The target is a NADAR domain-containing protein from Thripinae.

Target sequence, possibly a single domain: MAVVVNPPPAKIDHFRGDYAFLSNFTYSPIHRDGLEYPTVEHAFQAAKCLDMAGKQSILADSSPSAAKRLGRRVQLRPDWESVKVDIMLDILRLKFAPATDFAVQLVATGEAQLIEGNTWHDNYWGSCMCAKHRSRPGANVLGKLLTQVRKELMVSESVI

Starting minibinder: QLTIEQIVDLVFEKMKVNDMEQSFGPVIEEVAKDYVKEEEGEGEEAEEAAKKLIDELRDEISR

Backbone model:
């Protein structure tokens, strides 16, 4: 009996359930800065700090929502706005490194449009779908970076 | 009565209970509605107060 492989949908706009692996909150150990972060969220929030003590303060709690809460209160590096997108891309490349299970799952999304959908007004990293914002898509920077990493993985697997 | 920052803290505490099954959107709505119900009861005025609080919490948490 053949197993029918379902093609990926045209759009993935909620990083939950079968697509939870796309979430920055999913357990995904990241080695960076000489530290081991349990999630992308921890690594990203720690990167706001230039000093080791600040980075380690984010690791005080293994919960990614706690990391986001703590990251709201750190002494922010003065160049944060100019580097934050590059930092996120760097962290995603670590999470989705070639030959990992995460990389296999990301490639399996094929050509699906990747959107970090939300209802809490995040229109920079994602696209807010609340009544106020649903008619004007957010910048979806996270979705664009995930799409770039997916493309990099597919190109590295191509042999001509 | 709580400040906006204290209510934001309630949202983060509730998110922490189950990070992988929770989303900020529904959690913000639940916390705001429960808070307004405790402070103002039920009715159209309470529903409008909850909508305003939800909008404020969304803005705070998206920062």
């Amino acid at each position: 009996m053949a197993v029918v492989v379902n093609p990926p949908p045209a759009k993935i706009d909620h990083f939950r359930g079968d697509y939870a692996f796309l979430s920055n909150f999913t357990y995904s150990p990241i080695h960076r800065d000489g530290l081991e972060y349990p999630t992308v969220e921890h690594a990203f929030q720690a990167a706001k700090c230039l000093d080791m003590a600040g980075k380690q303060s984010i690791l005080a709690d293994s919960s990614p929502s706690a990391a986001k809460r703590l990251g709201r209160r750190v002494q922010l590096r003065p160049d944060w706005e100019s580097v934050k997108v590059d930092i996120m891309l760097d962290i995603l490349r670590l999470k989705f490194a070639p030959a990992t299970d995460f990389a296999v799952q990301l490639v399996a999304t094929g050509e699906a449009q990747l959107i970090e959908g939300n209802t809490w007004h995040d229109n920079y990293w994602g696209s807010c779908m609340c009544a106020k914002h649903r008619s004007r898509p957010g910048a979806n920077v996270l979705g664009k970076l995930l799409t770039q990493v997916r493309k990099e993985l597919m190109v590295s697997e191509s042999v001509i | 009565q709580l400040t906006i920052e204290q209510i934001v803290d309630l949202v983060f505490e509730k998110m922490k209970v189950n990070d992988m099954e929770q989303s900020f959107g529904p959690v913000i709505e639940e916390v705001a509605k429960d808070y307004v119900k405790e402070e103002e009861g039920e009715g159209e005025e309470a529903e409008e107060a909850a909508k305003k609080l939800i909008d404020e919490l969304r803005d705070e948490i998206s920062r």

All structures and binding effects described here come from computation, and none has been measured.

The first mutant carries the binder swaps V8Q, D19F and F24V. Val8 (helix 1) grazes target Arg72, Asp19 (loop) hydrogen-bonds to target Ser63 and Ser65, and Phe24 (helix 2) lies against target Phe25, Lys68 and Trp120. Predicted affinity is far lower than for the starting design, which remains the reference. No reliable pose emerges, and the three effects cannot be separated.

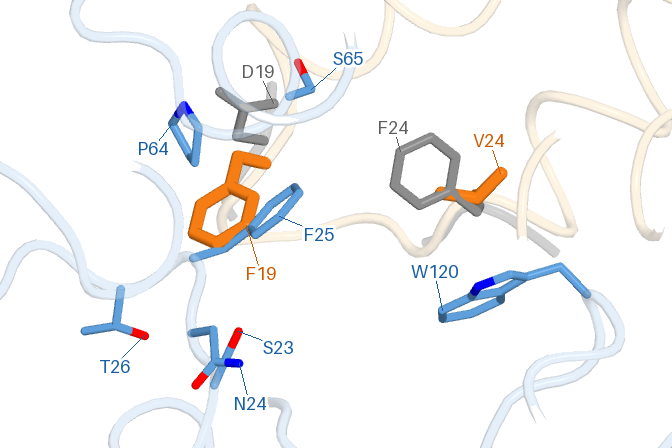
D19F and F24V overlaid on the reference pose near target Phe25, Ser65 and Trp120, with old side chains gray, new ones orange and target residues blue. The close-ups each come from a single predicted structure, whose polar contacts are dashed; some don't hold up in repeat predictions, and the text doesn't count them.

D9S changes a helix 1 aspartate that forms a salt bridge with target Arg73. The result is a large predicted loss, with no dependable pose. Serine is short and neutral, so the missing charge pair is the likely cause.

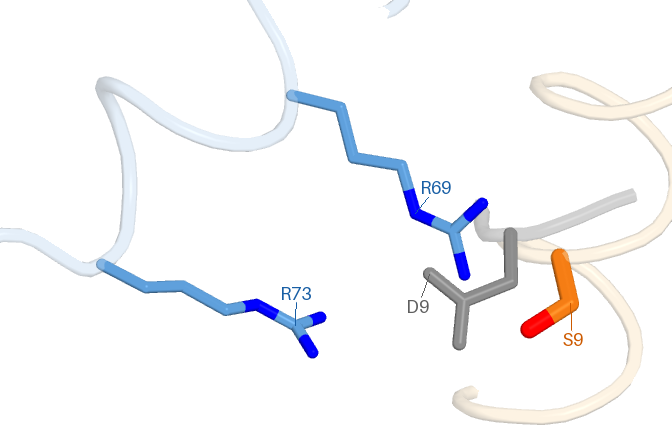
D9S overlaid on the reference pose beside target Arg69 and Arg73.

S62N alters a helix 3 serine resting against target Trp120, His121 and Asp122. Predicted affinity is essentially unchanged, and the swap is not kept. Asn62 hydrogen-bonds to the backbone of target Trp120 and His121, perhaps only repaying the cost of shedding water.

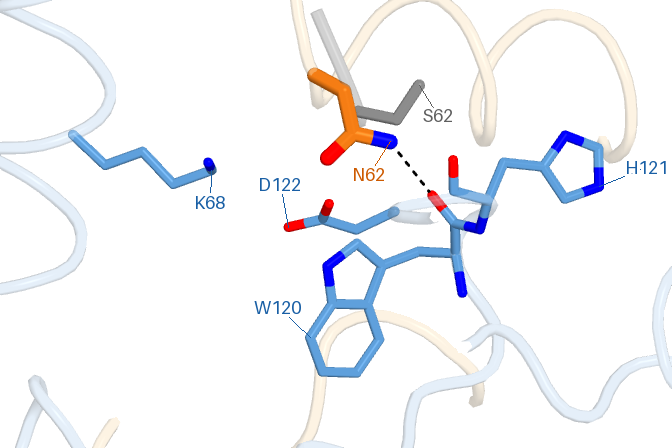
S62N with target Trp120, His121 and Asp122.

E13S, F24L and E60N come together. Glu13 (helix 1) pairs with target Arg69, Phe24 meets target Phe25, Lys68 and Trp120, and Glu60 (helix 3) makes a backbone hydrogen bond with target Arg72. Predicted affinity decreases sharply, and the binder cannot be placed reliably. Losing an aromatic ring or acids near the arginines could each contribute.

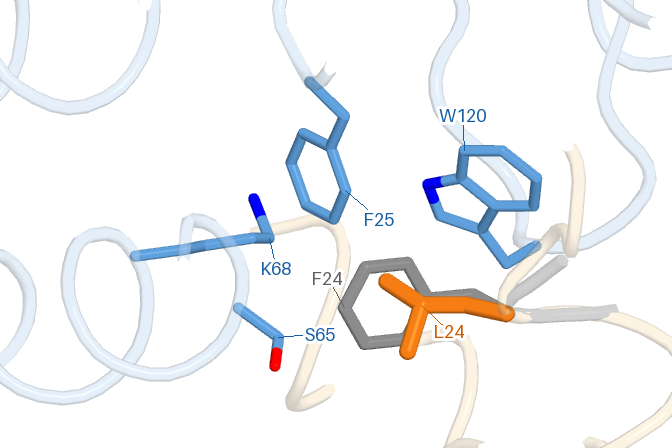
F24L overlaid on the reference pose near target Phe25, Lys68 and Trp120.

The next mutant combines D19V, R58W and S62W. Asp19 bonds to target Ser63 and Ser65, while Arg58 (helix 3) bonds to the backbone of target Thr119 and, like Ser62, touches target Trp120 and His121. A large predicted loss follows, without a credible pose. Two tryptophans may crowd this target loop, though the lost hydrogen bonds could matter as much.

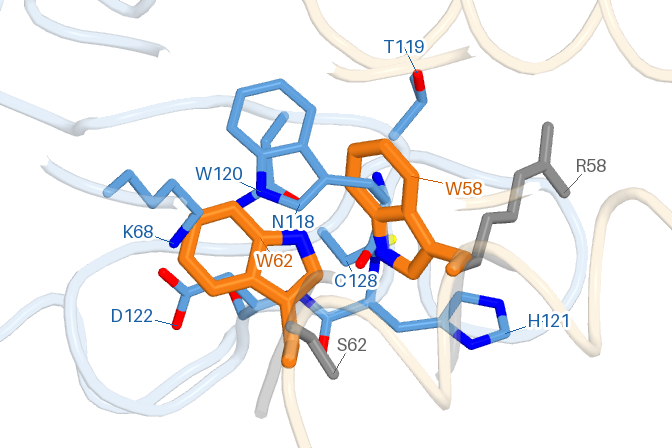
R58W and S62W overlaid on the reference pose along target Thr119 to Asp122.

R58Y changes only the arginine that bonds to target Thr119 and lies along target Trp120 and His121. Predicted affinity is lower. Tyr58 keeps the packing but not the hydrogen bond, and binder Asp59 loses its bond to target His121. An aromatic ring apparently cannot replace arginine's long, flexible hydrogen-bond donor.

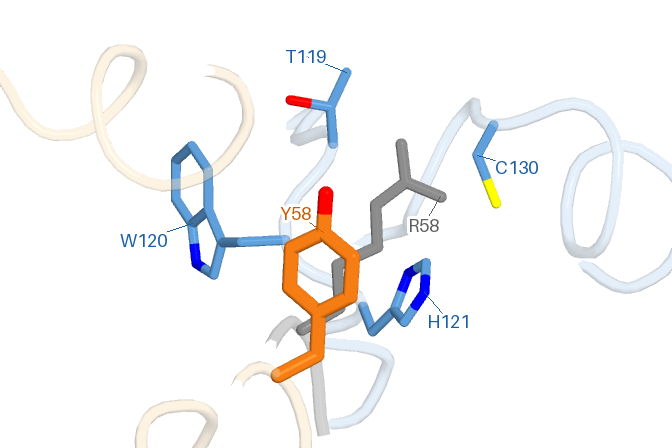
R58Y with target Thr119, Trp120 and His121.

D19A trims the loop aspartate that touches target Phe25 and Pro64 and bonds to target Ser63 and Ser65. Predicted affinity decreases steeply, and no convincing pose remains. Alanine's side chain cannot accept hydrogen bonds, which suggests that this version of the loop relies on the carboxylate for its position or shape.

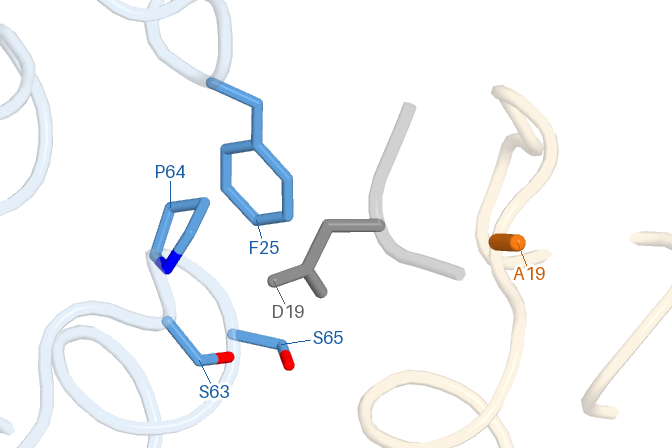
D19A overlaid on the reference pose near target Ser63, Pro64 and Ser65.

E60R reverses the charge of the helix 3 residue that has a backbone hydrogen bond with target Arg72. This brings a predicted gain, and the mutant becomes the reference. Arg60 only brushes that arginine, while binder Asp19 adds a bond to the backbone of target Ser65. The local contacts do not explain the gain.

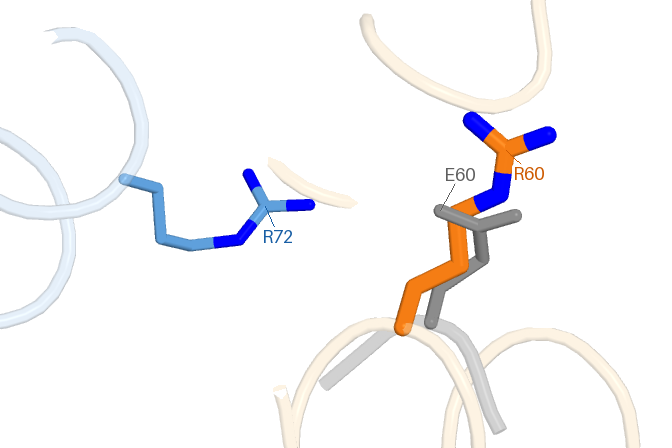
E60R beside target Arg72.

E21V, F24A and R63K follow. Glu21 (helix 2) and Phe24 both contact target Phe25 and Trp120, with Glu21 also near the like charges of target Glu41 and Glu116. The terminal Arg63 grazes target Lys68. Predicted affinity is much lower, with no trustworthy pose. Removing the Phe24 ring is a plausible cause, but is not tested alone.

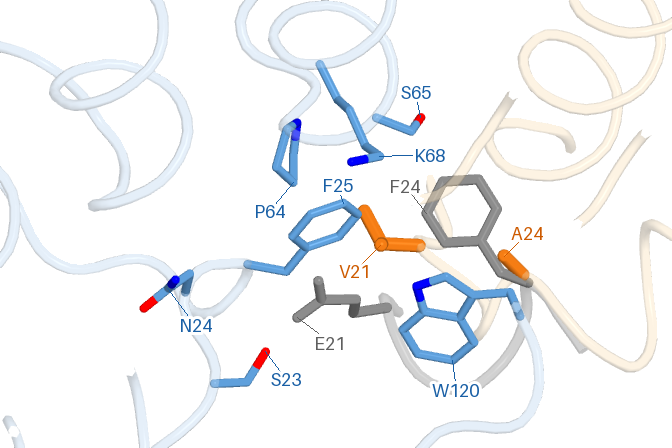
F24A and E21V overlaid on the reference pose near target Phe25, Lys68 and Trp120.

Another mutant has F12M, E21D and R60M. Phe12 (helix 1) nestles against target Ser65, Lys68, Arg69 and Arg72, Glu21 touches target Phe25 and Trp120, and Arg60 skims target Arg72. The predicted loss is large and the pose unresolved. Methionine may fit those long basic side chains less well than a flat ring, though all three swaps are suspects.

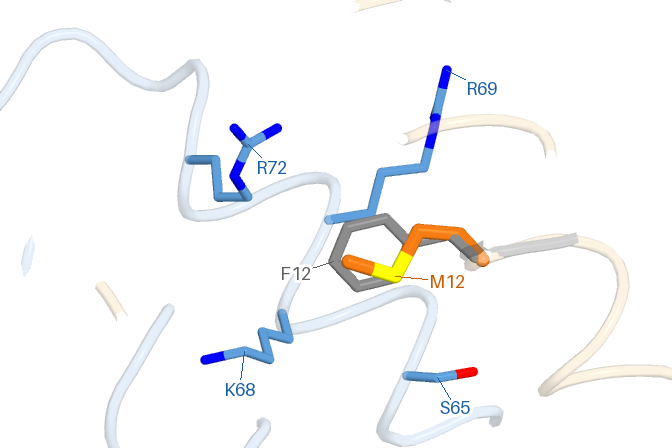
F12M overlaid on the reference pose among target Ser65, Lys68, Arg69 and Arg72.

V17G removes a loop side chain with no lasting target contact. Predicted affinity holds about steady, and the reference stays. Gly17 makes no stable contact either. Binder Lys16 loses its salt bridge to target Asp61 while binder Asp55 gains a bond to target His121, changes that may offset each other.

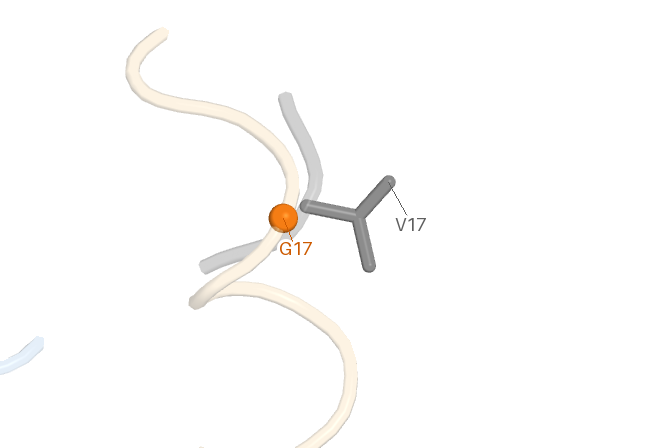
V17G, with no target residue close enough to draw.

K16R, M20D and Q22L arrive together. Lys16 (helix 1) pairs with target Asp61, Met20 (loop) grazes target Phe25, and Gln22 (helix 2) hydrogen-bonds to target Arg16 and the backbone of target Gly117. Predicted affinity increases, and all three swaps join E60R in the new reference. Binder Arg16 keeps the salt bridge and makes backbone hydrogen bonds with target Ser63 and Ser65, while binder Asp19 loses its bonds to them. Asp20 forms a salt bridge with target Arg16, and Leu22 settles against target His14, Arg16 and Trp120. The added charge pair and nonpolar contact may both help, but no swap can be credited alone.

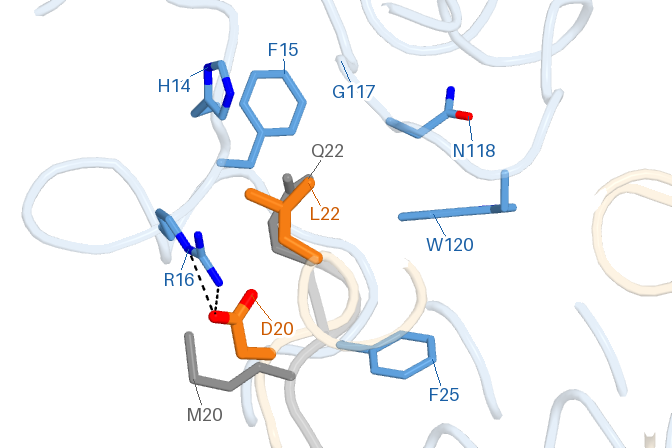
Q22L and M20D with target His14, Arg16, Gly117 and Trp120.

R58A shortens the arginine that bonds to target Thr119 and lines target Trp120 and His121. The outcome is a predicted loss. Ala58 still touches both rings, but the hydrogen bond is gone, as is the salt bridge from binder Asp20 to target Arg16. As with tyrosine, packing alone seems insufficient.

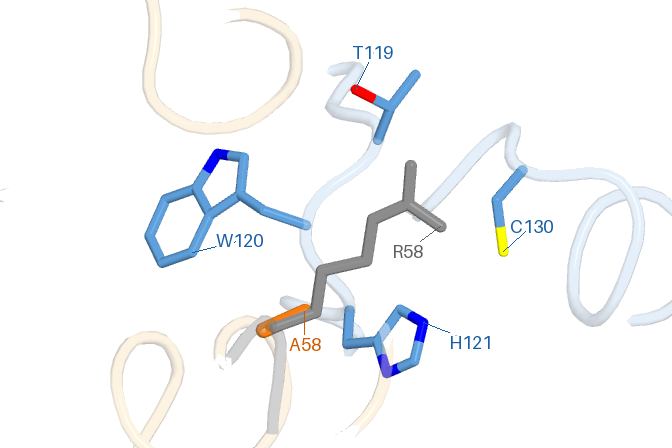
R58A with target Thr119, Trp120 and His121.

D9E, F12I and F24L alter the partner of target Arg73 and the two rings flanking target Lys68. Predicted affinity decreases greatly, leaving no reliable pose. The swaps preserve charge or hydrophobicity, so side-chain length and shape probably matter, although it is unclear at which position.

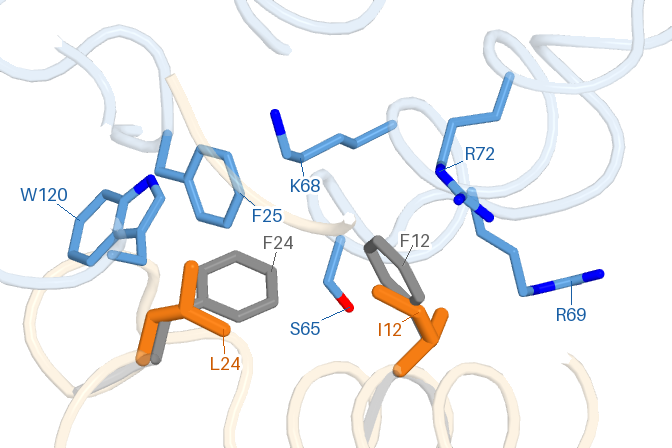
F12I and F24L overlaid on the reference pose near target Phe25, Lys68, Arg72 and Trp120.

E21P replaces the glutamate that touches target Phe25 and Trp120 near target Glu41 and Glu116. There is no clear predicted change, so Glu21 stays. Pro21 keeps both aromatic contacts and removes the like charge, but binder Leu22 loses contact with target Trp120, possibly cancelling any benefit.

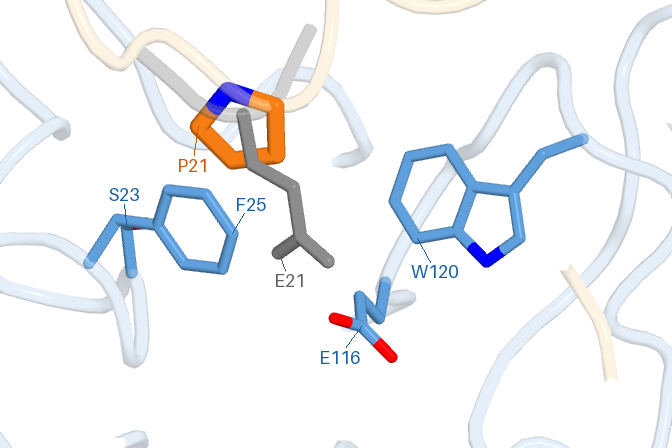
E21P with target Phe25, Glu116 and Trp120.

E5S, N18Y and S23P make up the next mutant. Glu5 (helix 1) forms salt bridges with target Arg72 and Arg73, Asn18 (loop) brushes target Phe25 and Pro64, and Ser23 (helix 2) grazes target Arg16. Predicted affinity is lower. Ser5 and Tyr18 find no steady partner, and Pro23 leans on target Arg16, which loses its salt bridge to binder Asp20. The missing charge pairs are a likely explanation.

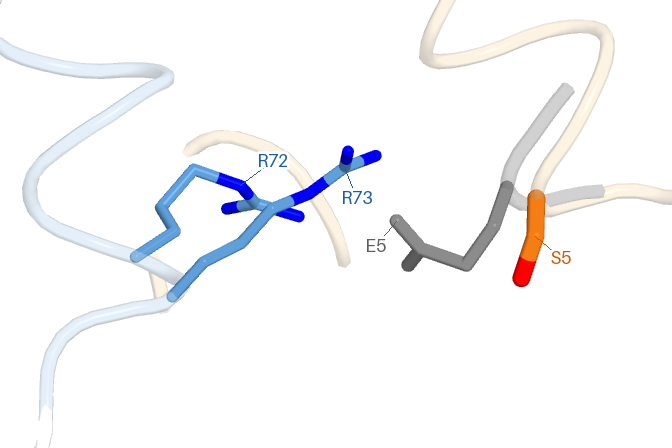
E5S near target Arg72 and Arg73.

R16V, D20E and S62L change the binder's partners for target Asp61, target Arg16 and target Trp120 to Asp122, respectively. A large predicted loss results. Glu20 keeps its salt bridge, but Val16 has none, and Leu62 touches only target Asp122. Binder Asp55 and Asp59 also lose their links to target Lys132 and His121, so weakening at two separate patches may be responsible.

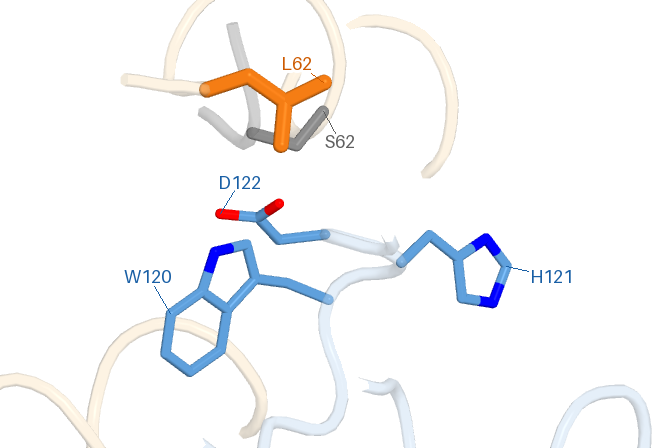
S62L with target Trp120, His121 and Asp122.

E21V, L22V and I28L all fall in helix 2. Glu21 meets target Phe25 and Trp120, Leu22 meets target His14, Arg16 and Trp120, and Ile28 skims target Trp120. Predicted affinity is far lower, with no settled pose. The valines may reach the target poorly or destabilize the start of the helix.

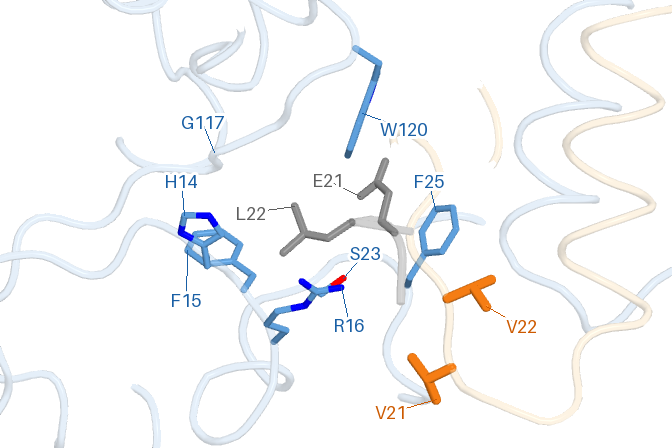
L22V and E21V overlaid on the reference pose near target His14, Arg16, Phe25 and Trp120.

D19K, L22D and R58H are combined. Asp19 now only grazes target Phe25 and Thr26, Leu22 rests on target His14, Arg16 and Trp120, and Arg58 bonds to target Thr119. The predicted loss is large, and no credible pose is found. A charge at the nonpolar position 22 and a shorter side chain at 58 could both hurt, as could reversing the loop's charge.

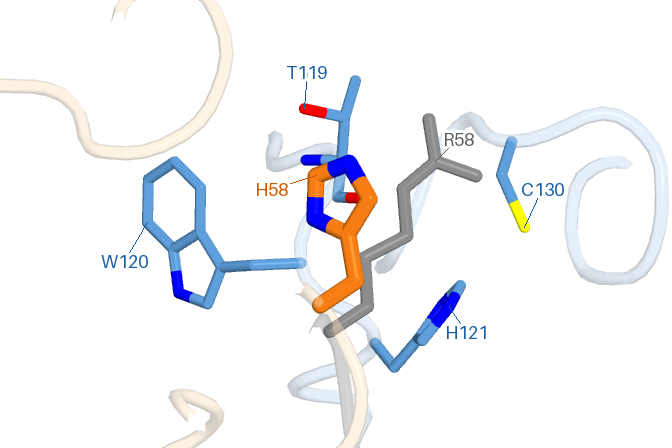
R58H near target Thr119, Trp120 and His121.

The best design carries K16R, M20D, Q22L and E60R. Its predicted affinity is much higher than the starting design's, and its interface is modelled with confidence.

Final sequence: QLTIEQIVDLVFEKMRVNDDELSFGPVIEEVAKDYVKEEEGEGEEAEEAAKKLIDELRDRISR

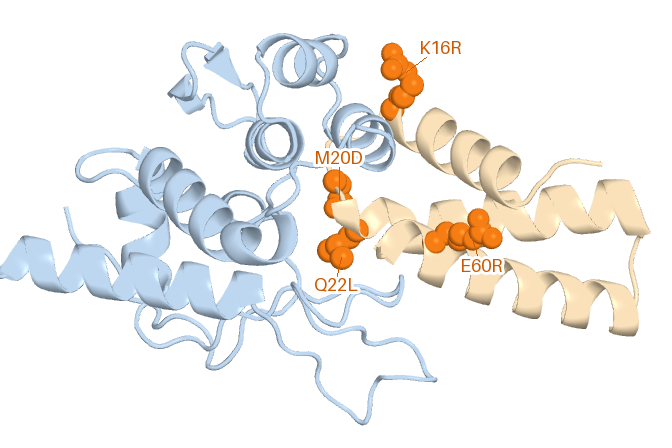
The final complex, with the target pale blue, the binder pale orange and side chains that differ from the start as orange spheres.

Against this target, the predictions favor acids at binder positions 5 and 9, facing target Arg72 and Arg73, with the clearest evidence for Asp9. They favor Phe12 and Phe24 around target Lys68, although these rings are only ever replaced alongside other swaps. The preferred middle section combines binder Arg16 for target Asp61, an acid at 20 for target Arg16, and nonpolar Leu22 against target His14 and Trp120. In helix 3, they favor Arg58 reaching the backbone of target Thr119, a small polar residue at 62, and arginine over glutamate at 60. Binder Asp55 and Asp59 add links to target Lys132 and His121, but are untested.

The predictions argue against removing these salt bridges, replacing Arg58 and, less directly, shrinking either phenylalanine or putting a bulky nonpolar residue at 62. Binder Asp19 is also best retained, since every mutant that changes it shows a large predicted loss, even though it makes little contact in the final model.